# An antibody Fv on the surface of a 4Fe-4S binding protein

The surface covered by the antibody was a patch of two short helices and their neighbouring loops on a 4Fe-4S binding protein. It offered exposed hydrophobic side chains, prolines and a few charged residues.

The target sequence: MGTWSTAKPVLKGKCTFCLFCWVFCPEGAISQDEANRKVTFNFEDCKGCGICVRECPTKAIEMVEVEGGR

The starting Fv: VH: QVQLVQSGAEVKKPGASVKVSCKVSGYIITDLIIHWVRQAPGKGLEWMGGFNAKTRLAIYAQKFQGRVTMTEDTSTDTAYMELSSLRSEDTAVYYCATTDLRSYSLFPMDPWGRGTLVTVSS VL: QSALTQPPSASGSPGQSVTISCTGTSSDIGGNDYVSWYQQHPGKAPKLMIYEVSKRASGVPDRFSGSKSGNTASLTVSGLQAEDEADYYCSSLDDDIASIVFGTGTKVTVL

Here is the predicted structure of the unmutated complex.
Amino acid sequence: MGTWSTAKPVLKGKCTFCLFCWVFCPEGAISQDEANRKVTFNFEDCKGCGICVRECPTKAIEMVEVEGGR
Amino acid sequence: QVQLVQSGAEVKKPGASVKVSCKVSGYIITDLIIHWVRQAPGKGLEWMGGFNAKTRLAIYAQKFQGRVTMTEDTSTDTAYMELSSLRSEDTAVYYCATTDLRSYSLFPMDPWGRGTLVTVSS
Amino acid sequence: QSALTQPPSASGSPGQSVTISCTGTSSDIGGNDYVSWYQQHPGKAPKLMIYEVSKRASGVPDRFSGSKSGNTASLTVSGLQAEDEADYYCSSLDDDIASIVFGTGTKVTVL
């Protein structure tokens, strides 16, 4: 299957703080940054499934390859 | 086939709480988002929130924040929605509806339970 | 919470087409493609018909089609049949209020 540990999500666009990615994440790897009204990603918990990228209504999240591989 | 069986109708006084259950069969509840949607008599549908049964995280519609709690019991494959401080305008049919986390899209709701009528009257 | 605006009713004769509009804003219909349509017969739960603007749910006949332009989504029921008489609700993600919003509903009558 895929290389879950080699591609990780990052914010590249405007996050509207709708939190659907946070609630949908099956690994609980997304956190709320309430002060800045955006989400953050825990790369150690994230398995790279891409759900948050697919379901972001503003397309603010992109998958990027993490340097060093696994 | 996911099937959703909801608890029976309830009559409550203003100020009370109600807890509606939604038993999931034919599927593992931890692979689902459980949505709760209500419909007042003669009115349209109103989303109350969604609950991730795997992580136990919930997102609540702003209107219900502070009054609604969504939970589950994995041992019985049952989701719950509790609405507190009931008012007469909370009289509605309350539906559970699901989204499969492994599905092609995570916002459409399919299937739905048959609904639970909650009547709030003095 | 704002509801998406739908006409209260629409009607057609068997075999004709009916189109239902669903008007929102740039934060919902106009801002994303997470638009769904639900059919609800009296006394029954809603049933998903269309998702992601134009995709048919499993088992939904191809006479149901969806589209959107700007802030307005549309459901078209062609080849109208008696069983299509029901209430129809649109829904959309609203990224400004972090919510799923439904339309006001349209009762379709088959004449």
């Amino acid at each position: 299957m895929g290389t879950w540990s080699t591609a990780k999500p990052v914010l590249k666009g405007k996050c509207t703080f709708c939190l659907f990615c946070w609630v949908f994440c099956p690994e609980g790897a997304i956190s709320q940054d309430e002060a800045n009204r955006k989400v953050t990603f825990n790369f150690e918990d994230c398995k790279g499934c891409g759900i948050c990228v697919r379901e972001c209504p503003t397309k603010a999240i992109e998958m990027v390859e993490v340097e060093g591989g696994r | 086939q996911v099937q959703l069986v909801q608890s029976g109708a309830e009559v409550k006084k203003p100020g009370a709480s109600v807890k509606v259950s939604c038993k999931v069969s034919g599927y593992i509840i931890t692979d689902l988002i459980i949505h709760w949607v209500r419909q007042a008599p003669g009115k349209g549908l109103e989303w109350m929130g969604g609950f991730n049964a795997k992580t136990r995280l919930a997102i609540y519609a702003q209107k219900f924040q502070g009054r609604v709690t969504m939970t589950e019991d994995t041992s019985t494959d049952t989701a719950y929605m509790e609405l507190s401080s009931l008012r007469s305008e909370d009289t509605a049919v309350y539906y559970c509806a699901t989204t499969d986390l492994r599905s092609y899209s995570l916002f459409p709701m399919d299937p739905w339970g048959r609904g639970t009528l909650v009547t709030v009257s003095s | 919470q704002s509801a998406l605006t739908q006409p209260p009713s629409a009607s057609g004769s068997p075999g004709q087409s009916v189109t239902i509009s669903c008007t929102g804003t740039s934060s919902d219909i106009g801002g994303n493609d997470y638009v769904s349509w639900y059919q609800q017969h009296p006394g029954k739960a809603p049933k998903l018909m269309i998702y992601e603007v134009s995709k048919r749910a499993s088992g939904v006949p191809d006479r149901f089609s969806g589209s959107k332009s700007g802030n307005t989504a549309s459901l078209t029921v062609s080849g109208l049949q008696a069983e299509d008489e029901a209430d129809y609700y649109c829904s959309s993600l609203d990224d400004d209020i972090a919510s799923i919003v439904f339309g006001t509903g349209t009762k379709v009558t088959v004449l």

All structures and binding outcomes here came from computation, and none was measured. Residues are numbered sequentially along each chain rather than by an antibody scheme, and antibody residues carry the label VH or VL.

One target helix presented F20, W22, V23 and F24, followed by a loop holding P26 and E27. The other presented I51, R54 and E55, followed by P57. Each candidate was made from the template, the best design so far, and compared with it.

## CDR-H3 beside the target's R54

The first candidate carried VH Y104D, replacing a tyrosine that only grazed the target's R54. The mutation was predicted to boost binding greatly, and the candidate became the template. The backbones of VH D104 and S103 now hydrogen-bonded to R54, and that of VH L106 to the target's E55. A small acidic residue probably suited the positive surroundings and let the loop settle closer, although the new bonds came from the main chain and no salt bridge appeared.

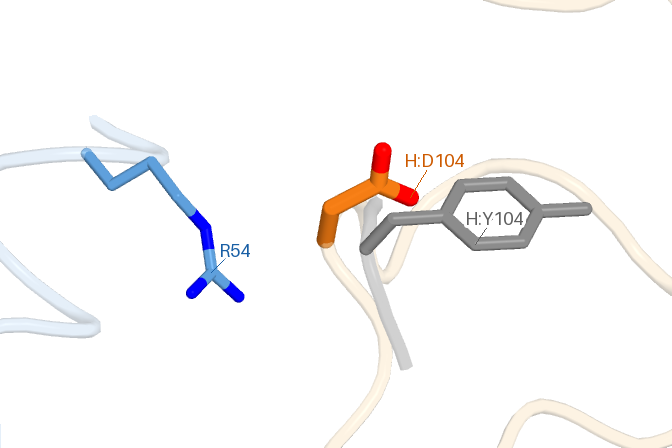
VH Y104D beside the target's R54, with the old side chain in gray, the new one in orange and target residues in blue. In every panel, a dashed line is a polar contact in that particular model; a bond that most other predictions lack is treated as absent in the text.

## CDR-H2 and CDR-L3 around the F20 helix

The next candidate combined VH A58P with VL A98N. VH A58 lay at the fringe of the target's W22 and V23, while VL A98 rested against its C18. Predicted binding fell sharply, and the template was kept. The complex had no reliable geometry. Proline may have strained CDR-H2, or asparagine may have crowded the C18 loop, but the two effects could not be separated.

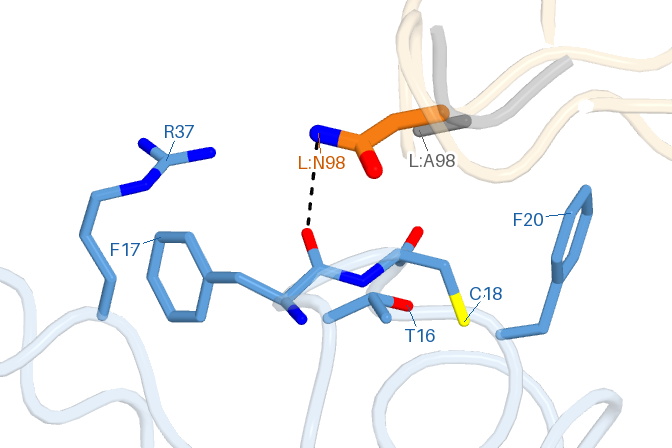
VL A98N with the target's T16, F17, C18, F20 and R37.

VH T55N altered a threonine that lay against the target's P26. This was predicted to diminish binding severely and was discarded. No dependable binding arrangement emerged, so the cause was uncertain. The turn may have needed threonine's compact shape or its hydroxyl.

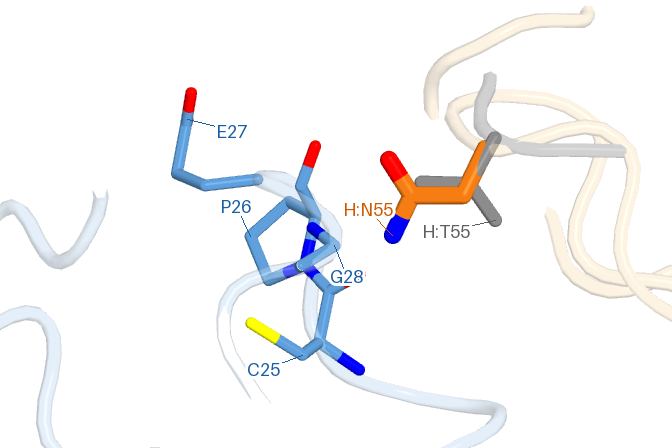
VH T55N, laid onto the template's pose, near the target's C25, P26, E27 and G28.

In VH T55L/F107L, the same threonine changed along with a CDR-H3 phenylalanine that contacted the target's F20, F24 and E55. A large loss of binding was predicted, leaving the template in place. The Fv again could not be positioned with confidence. Removing a ring from between two target phenylalanines could be costly, but changing VH T55 alone had already been enough for a similar loss.

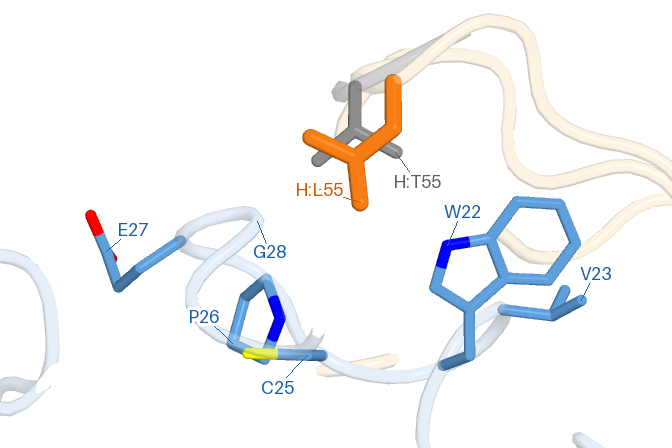
VH T55L near the target's W22, V23 and the stretch from C25 to G28.

VH K54W replaced a lysine that leaned on the target's P26 and formed a salt bridge with its E27. The tryptophan was predicted to diminish binding greatly and was not retained. Its contacts could not be read from the uncertain model. A bulky, neutral ring cannot supply the charge that paired with E27, which plausibly contributed.

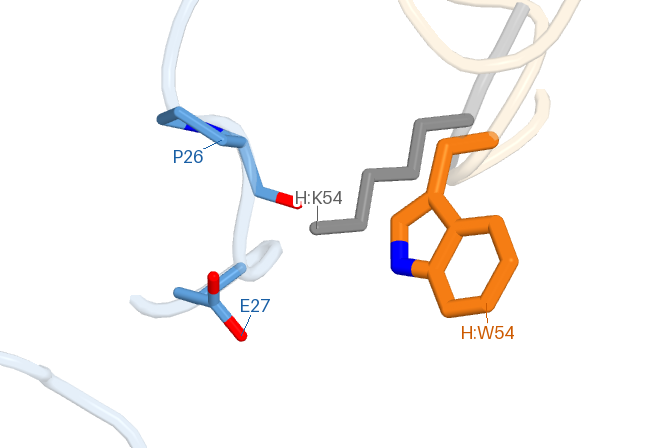
VH K54W beside the target's P26 and E27.

VL S99G removed the side chain of a serine that just brushed the target's F20. Here too, predicted binding dropped steeply, and the serine stayed. Glycine remained at the edge of F20, but the backbone hydrogen bond from VH D104 to the target's R54 disappeared. The local contacts did not explain the loss, though a more flexible CDR-L3 might have unsettled the neighbouring CDR-H3.

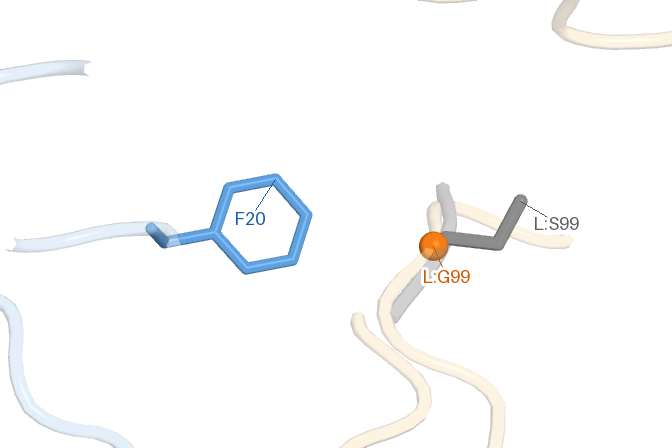
VL S99G near the target's F20.

## The heavy-chain loops along F24, E55 and P26

VH L106F enlarged a leucine that sat against the target's F24 and E55 and bonded to E55 through its backbone. The candidate was set aside, as the mutation was predicted to diminish binding substantially. Phenylalanine kept both neighbours and also reached the target's I51, but the hydrogen bond was gone. VH L57 gained contact with the target's V23, while VH W47, N52 and T55 lost their packing on F20, V23 and P26, respectively. The ring seemed to gain local contact by shifting the rest of the interface.

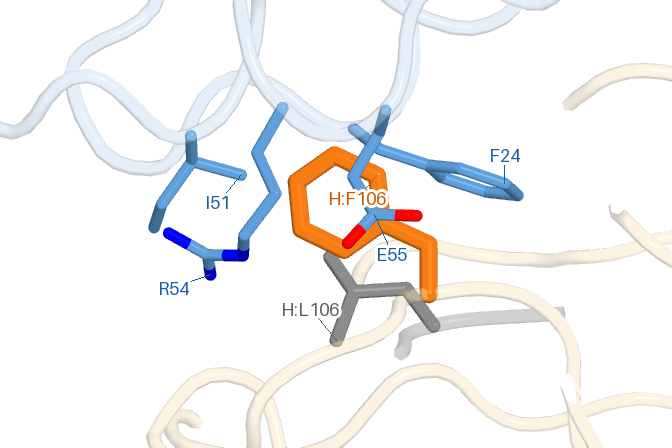
VH L106F among the target's F24, I51, R54 and E55.

Next door, VH S105D introduced an acid in place of a serine that lightly touched the target's R54 and E55. Binding was predicted to diminish sharply, so the template stood. The aspartate made no lasting target contact. Although VH L101 reached the target's F24, VH S103 and D104 lost their bonds to R54, and VH W47 left F20. Repulsion from E55 or the adjacent VH D104 was a likely cause: a charge that suited one position did not suit the next.

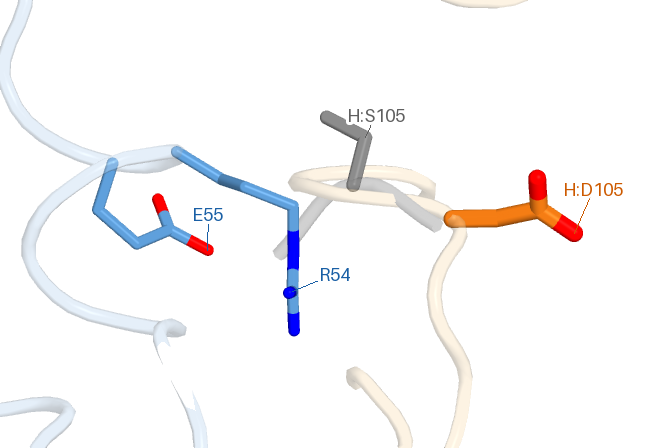
VH S105D beside the target's R54 and E55.

VH T55I returned to the threonine on the target's P26, keeping its branched shape while making it larger and nonpolar. The prediction was for much weaker binding, and the mutation was dropped. No trustworthy pose was obtained. Asparagine, leucine and isoleucine were all larger than threonine and all lacked its hydroxyl, so either tight space or a polar role within the turn could account for the series.

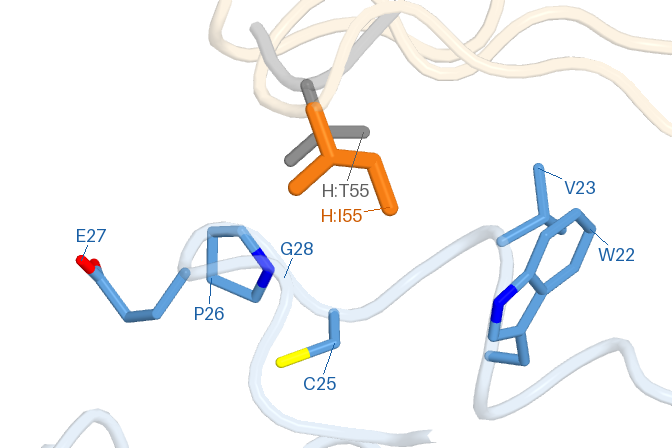
VH T55I, laid onto the template's pose, near the target's W22, V23 and C25 to G28.

## The rim of the site, from C18 to P57

VL N32H/A98S changed an asparagine resting on the target's P57 and the alanine resting on its C18. Together they were predicted to boost binding, and both entered the template. The histidine stayed on P57, while the serine kept the C18 contact and hydrogen-bonded to the target backbone at F17 and C18. Elsewhere, VH K54 gained a bond to the backbone of the target's P26, VH T55 lost its packing there, and VL D95 lost a backbone bond to the target's T16. A small hydroxyl appeared well suited to the exposed main chain, but neither mutation was tested alone.

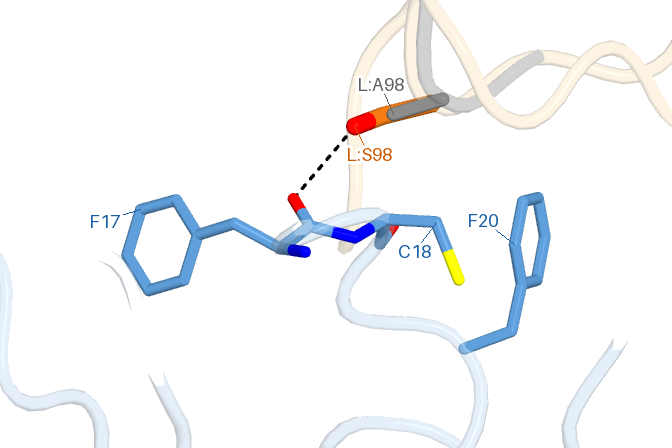
VL A98S with the target's F17, C18 and F20.

VH K54R exchanged one basic residue for another at the position that now packed on the target's P26, bonded to its backbone and paired with E27. Predicted binding was essentially unchanged, and the template kept lysine. Arginine reproduced all of these interactions. Set beside the tryptophan result, this suggested that a long, flexible, positive side chain was what mattered.

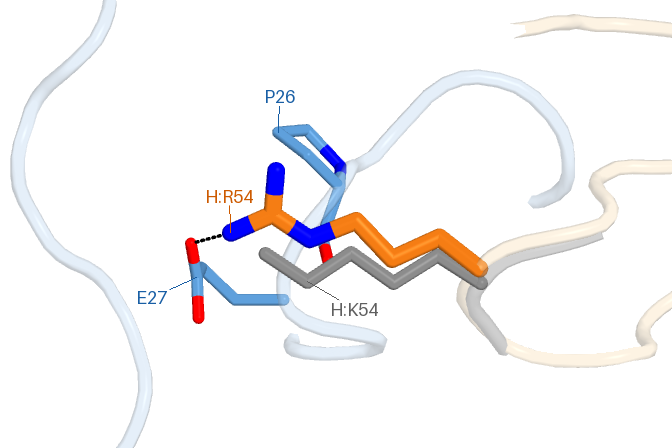
VH K54R beside the target's P26 and E27.

VL Y34H shortened a tyrosine that contacted the target's E55 and P57 and hydrogen-bonded to the backbone of R54. A boost in binding was predicted, making this candidate the new template. Histidine bonded to the backbone of E55 instead and still packed against that residue, while giving up P57. The smaller ring may have allowed a closer fit at the end of the helix. The gain came despite a potentially repulsive approach of VL E52 to the target's E55.

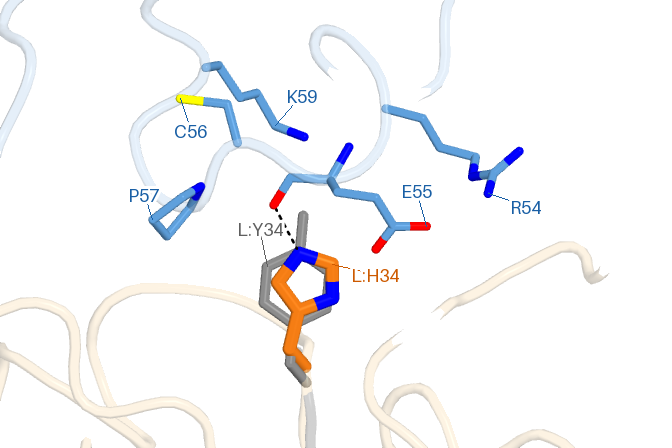
VL Y34H with the target's R54, E55, C56, P57 and K59.

## CDR-H1 and the target's V23 and T16

VH D31N neutralized an aspartate with no persistent target contact. It was predicted neither to boost nor to diminish binding appreciably and was not carried forward. Asparagine was equally uninvolved, consistent with a position outside the interface.

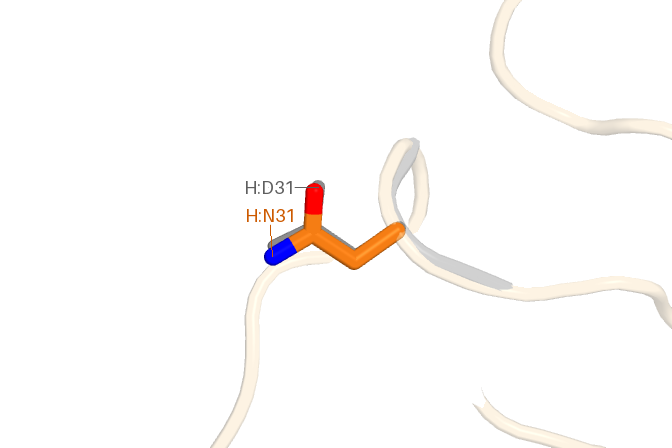
VH D31N, with no target residue close enough to be drawn.

VH N52G was paired with VL G31A. The asparagine packed on the target's V23 and bonded to the backbone of V23 and C25, whereas the glycine only skimmed its P57. The pair was predicted to diminish binding greatly and was rejected. VH G52 scarcely reached V23, and VL A31 remained marginal at P57. VH K54 lost its bond to P26 and its salt bridge to E27, and VL I100 left F20. New contacts from VH T55 and L57 to V23, and from VL H34 to P57, evidently did not compensate. Loss of the asparagine's anchoring bonds was the likelier cause, though the pairing left this unproven.

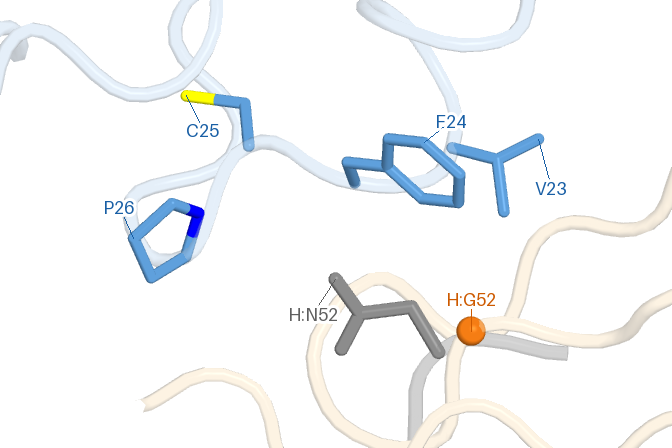
VH N52G with the target's V23, F24, C25 and P26.

VL D95A trimmed an aspartate that lay against the target's T16, C18 and P57. Predicted binding held about level, and the template was unchanged. Alanine kept the P57 contact and formed a backbone hydrogen bond to T16, which may have offset the lost packing. The acidic group seemed dispensable.

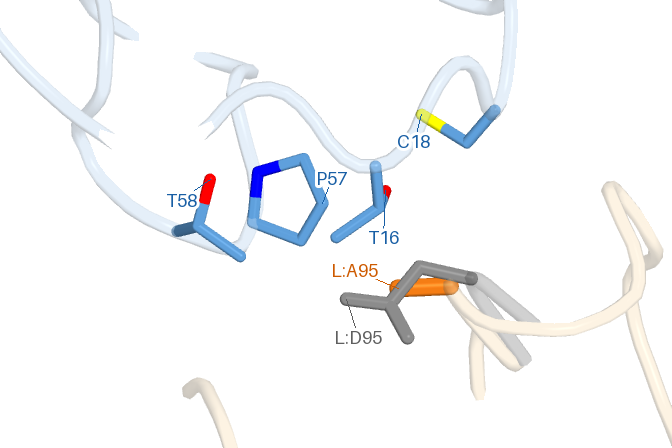
VL D95A among the target's T16, C18, P57 and T58.

## The whole interface

The best design carried VH Y104D and VL N32H/Y34H/A98S. Its interface was modelled with confidence, and it was predicted to bind far better than the starting Fv.

Its sequence: VH: QVQLVQSGAEVKKPGASVKVSCKVSGYIITDLIIHWVRQAPGKGLEWMGGFNAKTRLAIYAQKFQGRVTMTEDTSTDTAYMELSSLRSEDTAVYYCATTDLRSDSLFPMDPWGRGTLVTVSS VL: QSALTQPPSASGSPGQSVTISCTGTSSDIGGHDHVSWYQQHPGKAPKLMIYEVSKRASGVPDRFSGSKSGNTASLTVSGLQAEDEADYYCSSLDDDISSIVFGTGTKVTVL

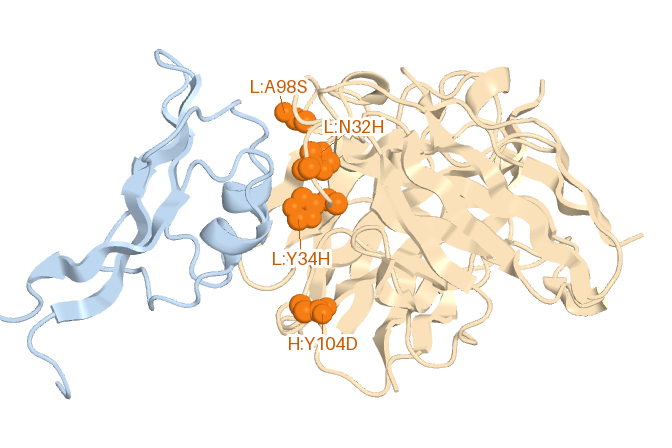
The final complex, with the target in pale blue, the Fv in pale orange and the side chains that differ from the start as orange spheres.

The predictions favored a hydrophobic centre bordered by hydrogen bonds, many involving the main chain. VH I33, W47, L57, I59, L106 and F107, with VL L93 and I100, covered the target's F20 helix, though few of these were probed. Beside the target's R54 and E55, the preferred residues were aspartate at VH 104, serine at VH 105, leucine at VH 106 and histidine at VL 34. The target's V23 to E27 stretch was best served by asparagine at VH 52, lysine or arginine at VH 54 and threonine at VH 55. Serine at VL 98 and histidine at VL 32 were favored as a pair, facing the target's C18 and P57.

The changes to avoid, by the same predictions, were large aromatic rings at VH 54 or 106, larger replacements for VH T55, an acid at VH 105 and glycine at VL 99. Glycine at VH 52 and proline at VH 58 were suspect, but each was tested only alongside another mutation. VH 31 and VL 95 tolerated the loss of their charge.